# Fitting a minibinder to an HNH endonuclease

The binder covers a largely helical surface of an HNH endonuclease from Lactobacillus, where aromatic and aliphatic side chains lie among polar groups and exposed backbone.

Target sequence: NLREKSIYTKNLTVSFLSVDKSMNQPNWGDLYEKYHMNSYDPKKVDERVQELLADSDVTKDSGIYEFILGGEKDPNLLNIRKFADNDKRSKYKEQTNEAKKKGTSNCPLCVTDKEYQHTDHIWKYKEMQGDHIIPWSKGGRTELANLQMLCKHHNAMKSNN

Starting minibinder, 71 residues: SILDKFLKKIEDDPVAKELAKERFNKLKEMVRNGEVPTENDVLNALMPIFFRHGLMPSPSEIKELLEEAKQ

The predicted pose of the binder on its target:
């Protein structure tokens, strides 16, 4: 049972607090000034720190405390792992081949965005960006199955939301 | 003492409790060596432990902790 194992791991790994160098990286004076008015549930904070330390897509451990303190609203603090170029090229080829068969754009969002008027446009690889189909904040992983290639226009629109 | 107040709140985590005591004692060593600790020194010493347990001391409690370290 992963839940029970996590509880036992917490009890067995409490000593890792003293060796977790990321806990001592933030300037706590600055964080305290911003967030001292907030209340935090002790069980949720510790559980969340452990989850984020164990998340292989979180590449900036020193941002974890500010991320949690701020209400988990800015994943940029965590420098979430990006897709590899080989994966992006593989997905680009897949999307382009399917688009050519269907007579549609190789950007999935262009297909339905009549205002942008590129519903059948085939973008070059250089004109596209890798995107998490399910955002990391909603449980999406940095893996090929969660990768889509979007044109720069729709990638920017999705990132701003 | 104000430190003991917070240590009681993390009673179920004896490693964190001992670490908080150790880091607080280092603030007392600063005072014995003629140095003057600041509120920022208190925060850097204790918040890594306290926040992990969801504790957010008030500004007045930080001041009390600083005065206790000076004793």
């Amino acid at each position: 049972n992963l839940r029970e194992k996590s509880i036992y791991t917490k009890n067995l790994t409490v000593s890792f607090l003293s060796v977790d160098k990321s806990m001592n990286q933030p300037n706590w004076g600055d964080l305290y000034e911003k967030y001292h008015m907030n209340s935090y549930d002790p069980k949720k904070v510790d559980e969340r720190v452990q989850e984020l330390l164990a998340d292989s897509d979180v590449t900036k451990d020193s941002g974890i405390y500010e991320f949690i303190l701020g209400g988990e609203k800015d994943p940029n603090l965590l420098n979430i792992r990006k897709f590899a170029d080989n994966d992006k090229r593989s997905k680009y080829k897949e999307q382009t081949n399917e688009a050519k068969k269907k007579g549609t754009s190789n950007c999935p969002l262009c297909v339905t965005d009549k205002e942008y008027q590129h519903t059948d446009h085939i973008w070059k690889y250089k004109e596209m960006q890798g995107d998490h189909i399910i955002p990391w904040s909603k449980g999406g992983r940095t893996e090929l199955a969660n990768l889509q290639m979007l044109c720069k226009h729709h990638n920017a629109m999705k990132s701003n939301n | 003492s104000i430190l003991d107040k917070f240590l009681k709140k993390i009673e179920d985590d004896p490693v964190a409790k001992e670490l908080a005591k150790e880091r607080f004692n280092k603030l007392k060593e600063m005072v014995r060596n003629g140095e003057v600790p600041t509120e920022n020194d208190v925060l850097n010493a204790l918040m890594p432990i306290f926040f992990r347990h969801g504790l957010m001391p008030s500004p007045s409690e930080i001041k009390e902790l600083l005065e206790e370290a000076k004793q």

All structures and binding outcomes described here come from computation, not measurement. Each step makes one or two substitutions in the current lead, the best design so far, and compares the variant with it.

## The rim and the aromatic pocket

Step 1 changes leucine 19 to isoleucine. Neither lead nor variant is predicted to be the better binder. In the binder's second helix, Leu19 only grazes the target's Leu17, and Ile19 makes no lasting contact, so there is probably little to lose. The starting design remains the lead.

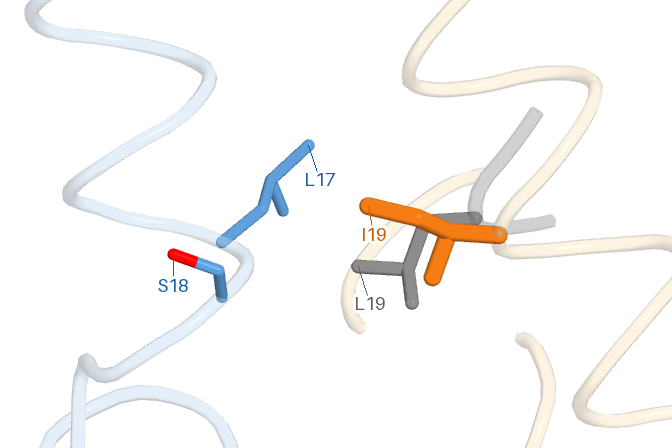
Leucine 19 to isoleucine beside target Leu17 and Ser18, with the old side chain gray, the new one orange and target residues blue. These views use one predicted model apiece and draw its polar contacts as dashes; the text goes by what most predictions agree on, which may be fewer bonds.

Step 2 changes asparagine 40 to histidine and glycine 54 to tryptophan. The variant is predicted to perform on a par with the lead. In the third helix, His40 trades a hydrogen bond to the target's Gly29 backbone for packing on Gly29 and Asp30 and a bond to Glu33. In the following loop, Trp54 rests on the target's Pro42 and Val45. However, the binder shifts, and its Phe51 loses the target's Tyr40, Val45 and Ile68. Gains and losses may cancel, and neither substitution is kept.

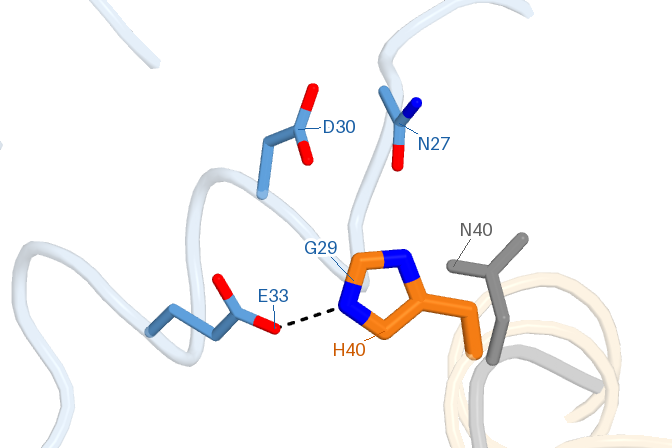
Asparagine 40 to histidine near target Gly29, Asp30 and Glu33.

Step 3 changes phenylalanine 51 to tyrosine. Predicted affinity stays level, and the lead stands. From the third helix, Phe51 occupies a target pocket formed by Trp28, Tyr40, Val45, Tyr65, Ile68 and Leu69. Tyrosine retains all but Ile68 and adds a hydrogen bond to Tyr40 involving the backbone. The shared aromatic ring apparently does most of the work.

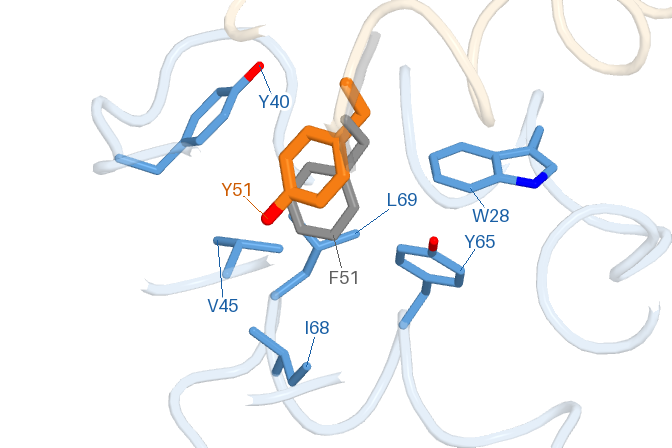
Phenylalanine 51 to tyrosine among target Trp28, Tyr40, Val45, Tyr65, Ile68 and Leu69.

## The loop and the third helix

Step 4 changes proline 57 to methionine. The variant is greatly impaired in predicted binding and is discarded, with no reliable placement on the target. The backbone of Pro57, in the binder's loop, hydrogen-bonds to the target's Tyr32. Proline's ring restricts backbone rotation, so it may hold the loop in shape for that bond.

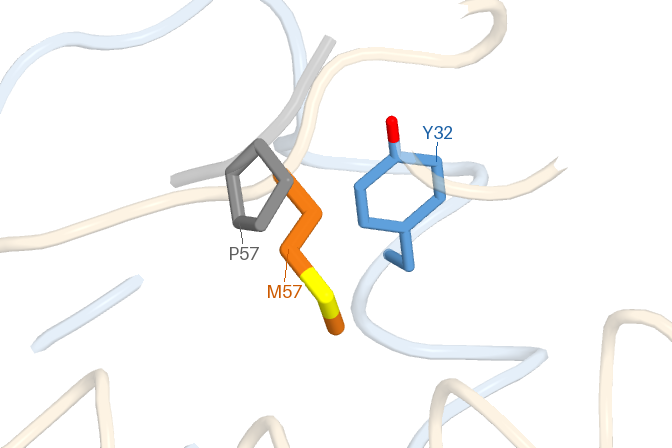
Proline 57 to methionine, overlaid on the earlier pose near target Tyr32.

Step 5 changes leucine 43 to phenylalanine and proline 57 to alanine. Modelling suggests that the pair loosens binding sharply, leaving no convincing complex, and it is dropped. In the lead, the third helix's Leu43 packs against the target's Tyr32. A larger ring could crowd that contact, but the previous step suggests that losing the proline might be enough.

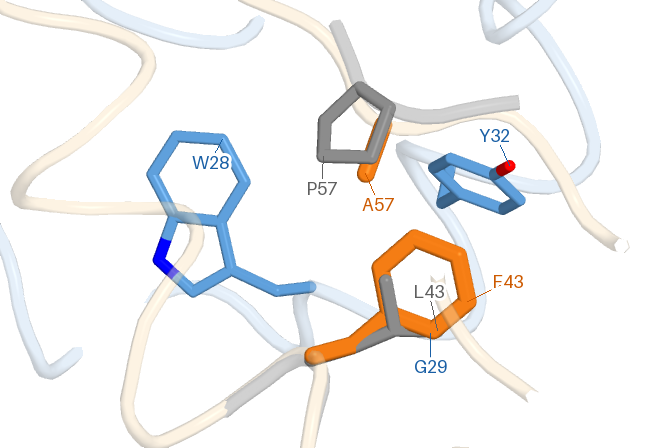
Leucine 43 to phenylalanine and proline 57 to alanine, overlaid on the earlier pose near target Trp28, Gly29 and Tyr32.

Step 6 changes leucine 43 to glutamate and proline 48 to isoleucine. The lead is by far the better predicted binder and stays. The variant, whose position is uncertain, puts a charge where leucine meets the target's Tyr32, and a branched side chain where the third helix's Pro48 meets the target's Met23 and Trp28. Either could disturb the fit.

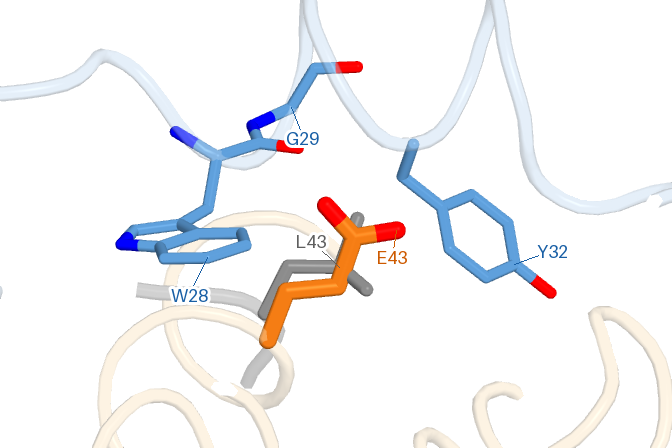
Leucine 43 to glutamate, overlaid on the earlier pose near target Trp28, Gly29 and Tyr32.

Step 7 changes arginine 23 to asparagine and phenylalanine 51 to glutamate. This form performs far worse in the prediction and is set aside without a credible bound structure. Asparagine may be too short to preserve the second helix's hydrogen bond from Arg23 to the target's Asn24. Burying a carboxylate in the hydrophobic pocket is also likely to be costly, although the effects cannot be separated.

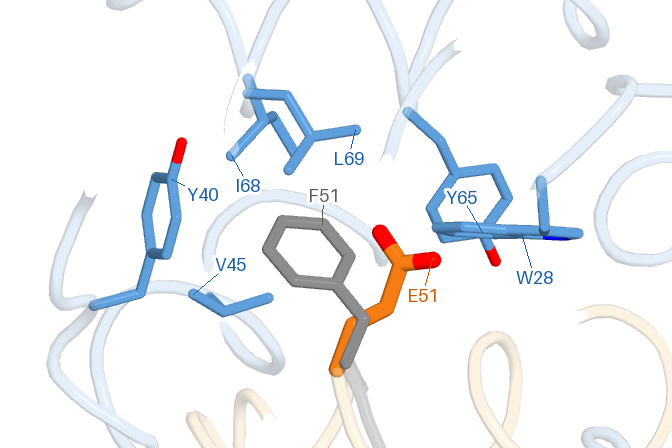
Phenylalanine 51 to glutamate, overlaid on the earlier pose near target Trp28, Tyr40, Val45 and Tyr65.

Step 8 changes asparagine 44 to threonine and glycine 54 to tryptophan. A large loss in affinity is expected, with no dependable pose, so the lead is retained. Asn44, in the third helix, hydrogen-bonds to the target's Trp28 backbone, which the shorter threonine may fail to reach. Trp54 is tolerated in step 2, casting suspicion on threonine, but there it comes with His40 and a shifted binder.

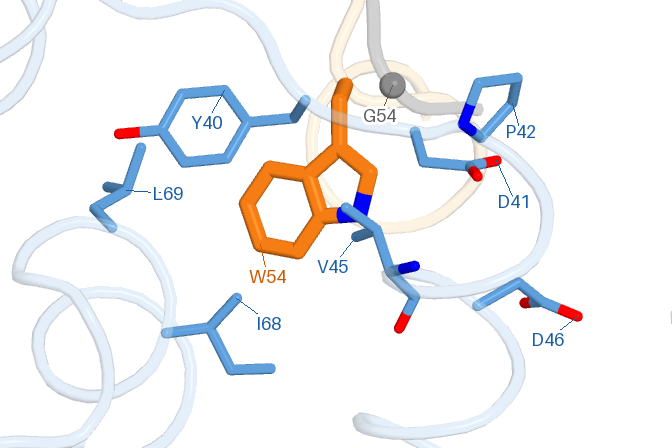
Glycine 54 to tryptophan, overlaid on the earlier pose near target Tyr40, Pro42 and Val45.

Step 9 changes phenylalanine 51 to serine. Predicted binding is severely impaired, the model finds no settled complex, and the variant is rejected. This substitution isolates the position: a small polar side chain presumably leaves vacant the pocket that phenylalanine or tyrosine fills.

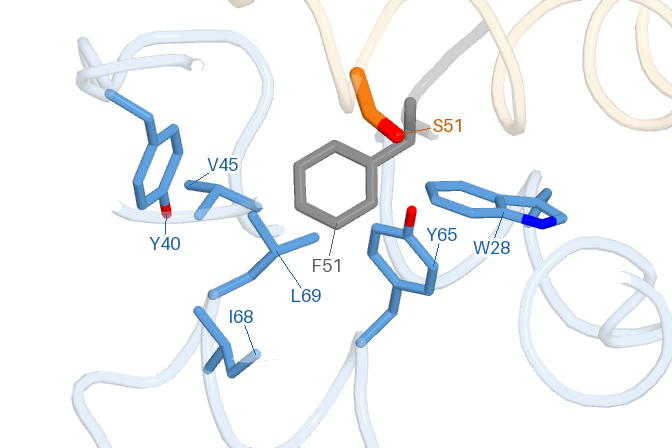
Phenylalanine 51 to serine among target Trp28, Tyr40, Val45, Tyr65, Ile68 and Leu69.

## The periphery and the loop

Step 10 changes aspartate 13 to asparagine and methionine 30 to arginine. The modelled complex suggests essentially unchanged binding, and the lead stays. Binder position 13, in an early loop, goes from brushing the target's Leu17 to brushing its Leu12. Position 30, in the second helix, makes no persistent contact either way. Both seem too peripheral for these charge changes to matter.

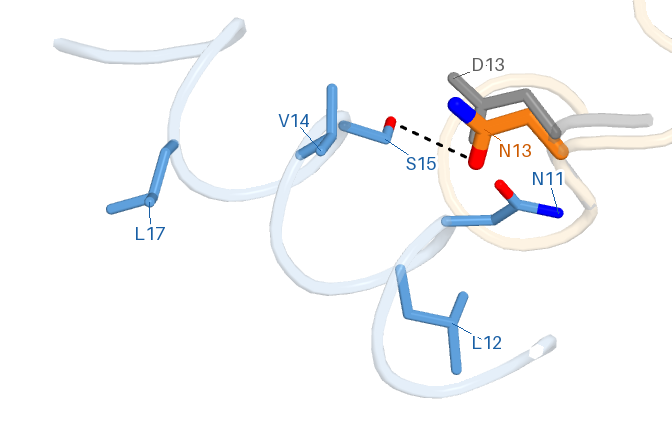
Aspartate 13 to asparagine near target Leu12, Ser15 and Leu17.

Step 11 changes methionine 56 to glycine. Of the two designs, the lead is predicted to bind far better, and it is kept. Met56 extends from the binder's loop onto the target's Tyr32, His36 and Tyr40. Glycine removes that side chain and frees the backbone, and either effect could explain why the variant cannot be placed reliably.

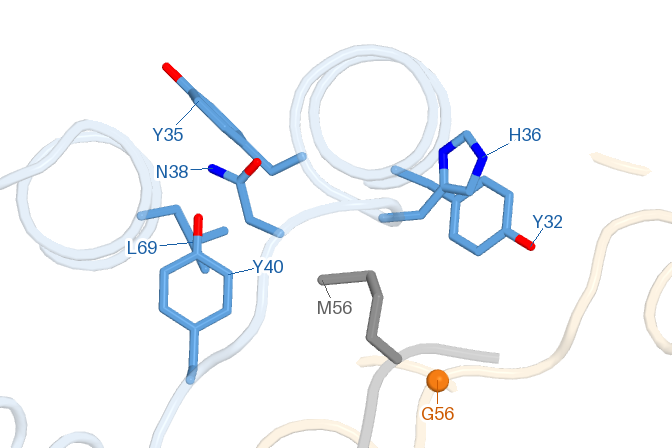
Methionine 56 to glycine near target Tyr32, His36 and Tyr40.

Step 12 changes proline 57 to valine and proline 59 to lysine. The variant is expected to perform far worse and is abandoned, lacking a well-defined pose. Besides altering the loop, it removes Pro59, which packs on the target's His36 from the start of the fourth helix. Lost rigidity is again plausible, though neither substitution is isolated.

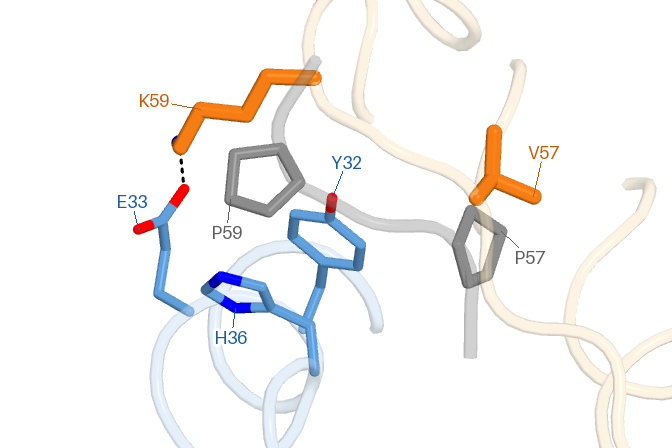
Proline 57 to valine and proline 59 to lysine near target Tyr32, Glu33 and His36.

Step 13 changes glycine 54 to isoleucine. Predicted affinity falls steeply, no trustworthy complex emerges, and the lead holds. Gly54 scarcely meets the target's Tyr40 and Pro42, so lost contacts explain little. Since tryptophan can be accommodated in one setting, size alone is an unlikely cause. Isoleucine's branching next to the backbone may suit this turn poorly.

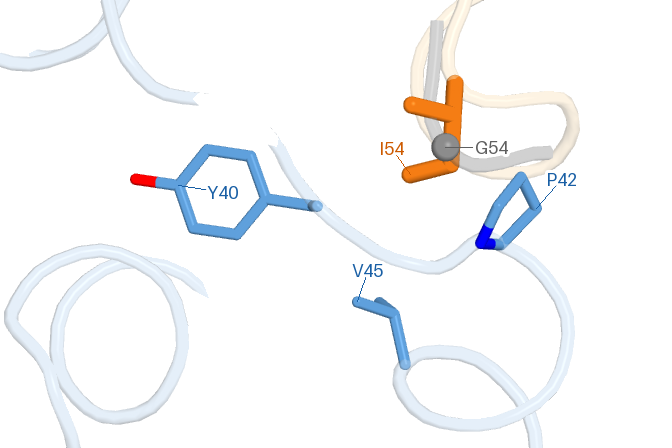
Glycine 54 to isoleucine near target Tyr40, Pro42 and Val45.

## The third helix and its neighbours

Step 14 changes asparagine 44 to glutamine. The binder is improved in predicted binding, and this variant becomes the current lead. Whereas asparagine bonds only to the target's Trp28 backbone, glutamine also reaches the backbone of Asn24 and Pro26 and packs against Trp28. The extra methylene appears to carry the same amide to a better position.

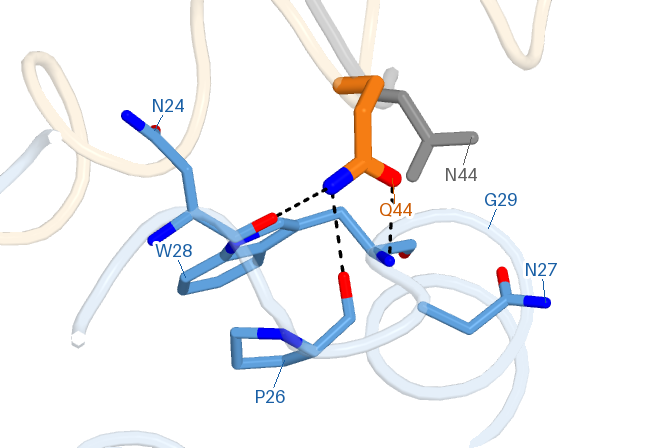
Asparagine 44 to glutamine beside target Asn24, Pro26 and Trp28.

Step 15 changes leucine 43 to alanine and proline 48 to glutamate. Modelling suggests no real change in binding, so the Gln44 lead stays. Ala43 keeps the target's Tyr32 but loses Trp28, while Glu48 packs on the target's Phe16 and Trp28. The binder shifts, losing the bond from its Arg23 to the target's Asn24, while its Asn40 gains bonds to the target's Asp30 and Glu33. Neither Leu43 nor Pro48 is therefore indispensable, perhaps because other contacts compensate.

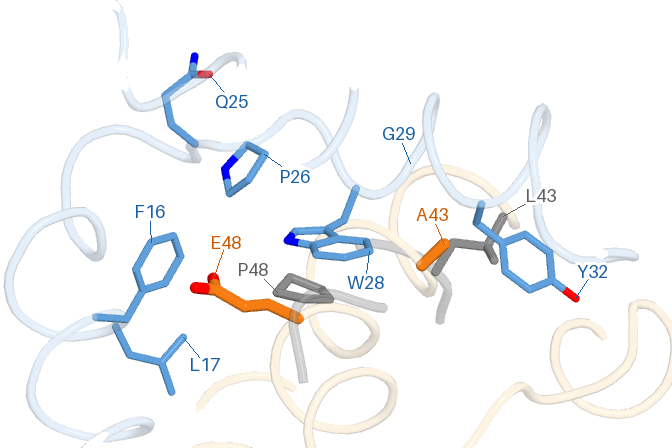
Leucine 43 to alanine and proline 48 to glutamate near target Phe16, Trp28 and Tyr32.

Step 16 changes phenylalanine 51 to leucine and isoleucine 62 to leucine. The lead is the better predicted binder and is retained. Leu51 touches only Trp28 and Leu69 of the target's pocket, whereas Leu62, in the fourth helix, packs on the target's Tyr32 as isoleucine does. The underfilled pocket is the likelier cause, suggesting that hydrophobicity alone is insufficient.

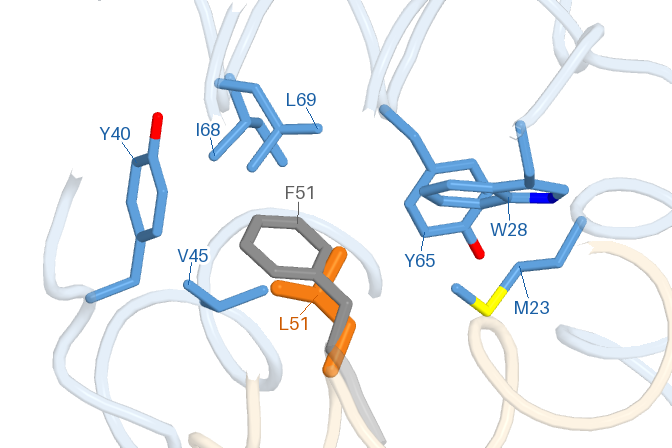
Phenylalanine 51 to leucine among target Trp28, Tyr40, Val45, Tyr65, Ile68 and Leu69.

Step 17 changes glutamate 11 to alanine and arginine 23 to isoleucine. This form is predicted to perform worse and is not kept. Binder position 11, in the early loop, has no regular target contact before or after. Ile23 cannot make arginine's hydrogen bond to the target's Asn24, and the binder shifts. That loss may contribute, although step 15 gives up the same bond without a net penalty.

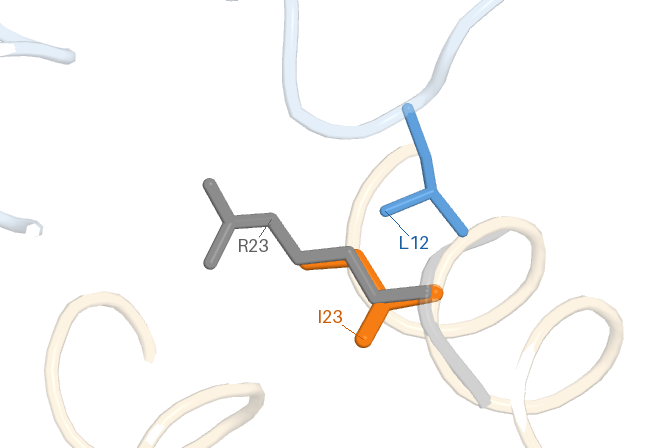
Arginine 23 to isoleucine, with the old binder overlaid on the new pose and target Leu12 drawn.

Step 18 changes proline 57 to glutamate and isoleucine 62 to arginine. A large loss in affinity is predicted, with no secure placement, and the lead stands. Both original residues engage the target's Tyr32, through backbone and side chain respectively. Charges may suit this aromatic patch poorly, but removing the proline could suffice.

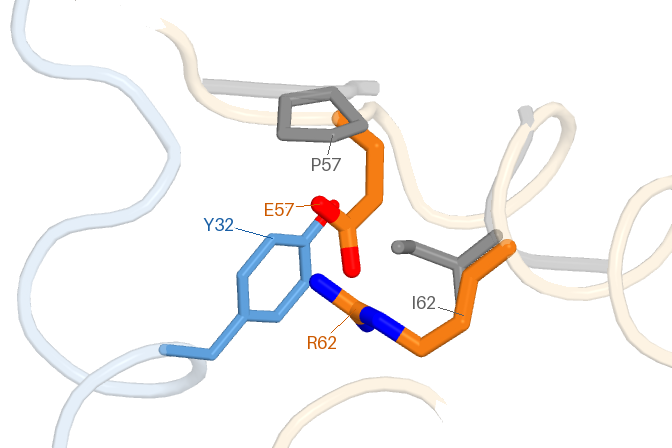
Proline 57 to glutamate and isoleucine 62 to arginine, overlaid on the earlier pose near target Tyr32.

Step 19 changes aspartate 12 to leucine and leucine 19 to methionine. The variant is improved in predicted binding and becomes the lead. Neither position previously holds a steady contact. Now the binder's Leu12, in the early loop, lightly touches the target's own Leu12, and Met19 packs on the target's Leu17. Methionine may span a gap that leucine and isoleucine cannot, though the gain belongs to the pair.

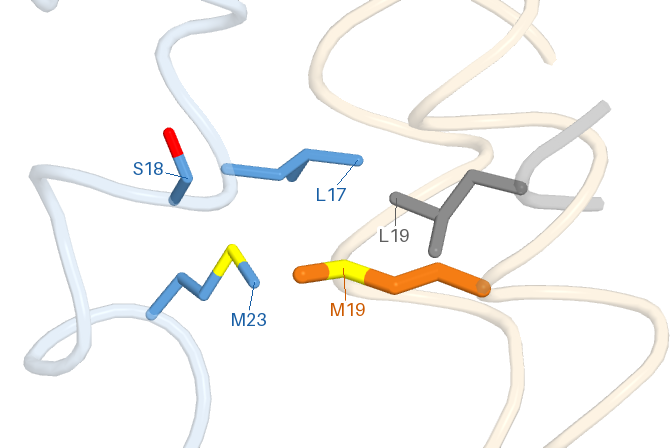
Leucine 19 to methionine near target Leu17, Ser18 and Met23.

## What the target asks of a binder

The best design overall carries Leu12, Met19 and Gln44. It is predicted to bind far better than the starting design, with a confidently modelled interface.

Final sequence: SILDKFLKKIELDPVAKEMAKERFNKLKEMVRNGEVPTENDVLQALMPIFFRHGLMPSPSEIKELLEEAKQ

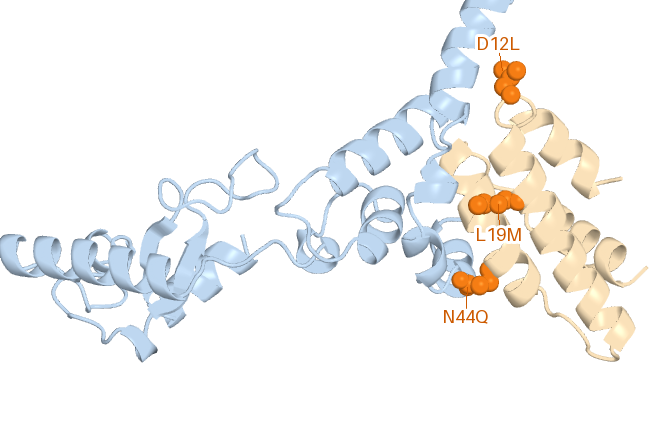
The whole final complex, with the target pale blue, the binder pale orange and side chains that differ from the start as orange spheres.

The predictions favor an aromatic ring at binder position 51, either phenylalanine or tyrosine, in the pocket beside the target's Trp28. They favor glutamine at 44 to reach the exposed target backbone, and methionine at 19, together with leucine at 12, to extend hydrophobic contact toward the target's Leu17. In the loop, they favor Met56 against the target's Tyr32, His36 and Tyr40, and Pro57 to present the backbone to Tyr32. Glycine is the safest choice at 54.

Supporting contacts come from the binder's Arg23, which bonds to the target's Asn24, and from Met47 and Ile62, which pack on the target's Trp28 and Tyr32 respectively. The binder's Arg52, never varied, forms salt bridges with the target's Asp20 and Asp46 in the final model. Binder positions 13 and 30 appear permissive, while 43 and 48 accept some replacements.

The predictions argue against a small or charged residue at 51, isoleucine at 54, glycine at 56, and replacing Pro57, which brings a large computed loss in every variant that does so.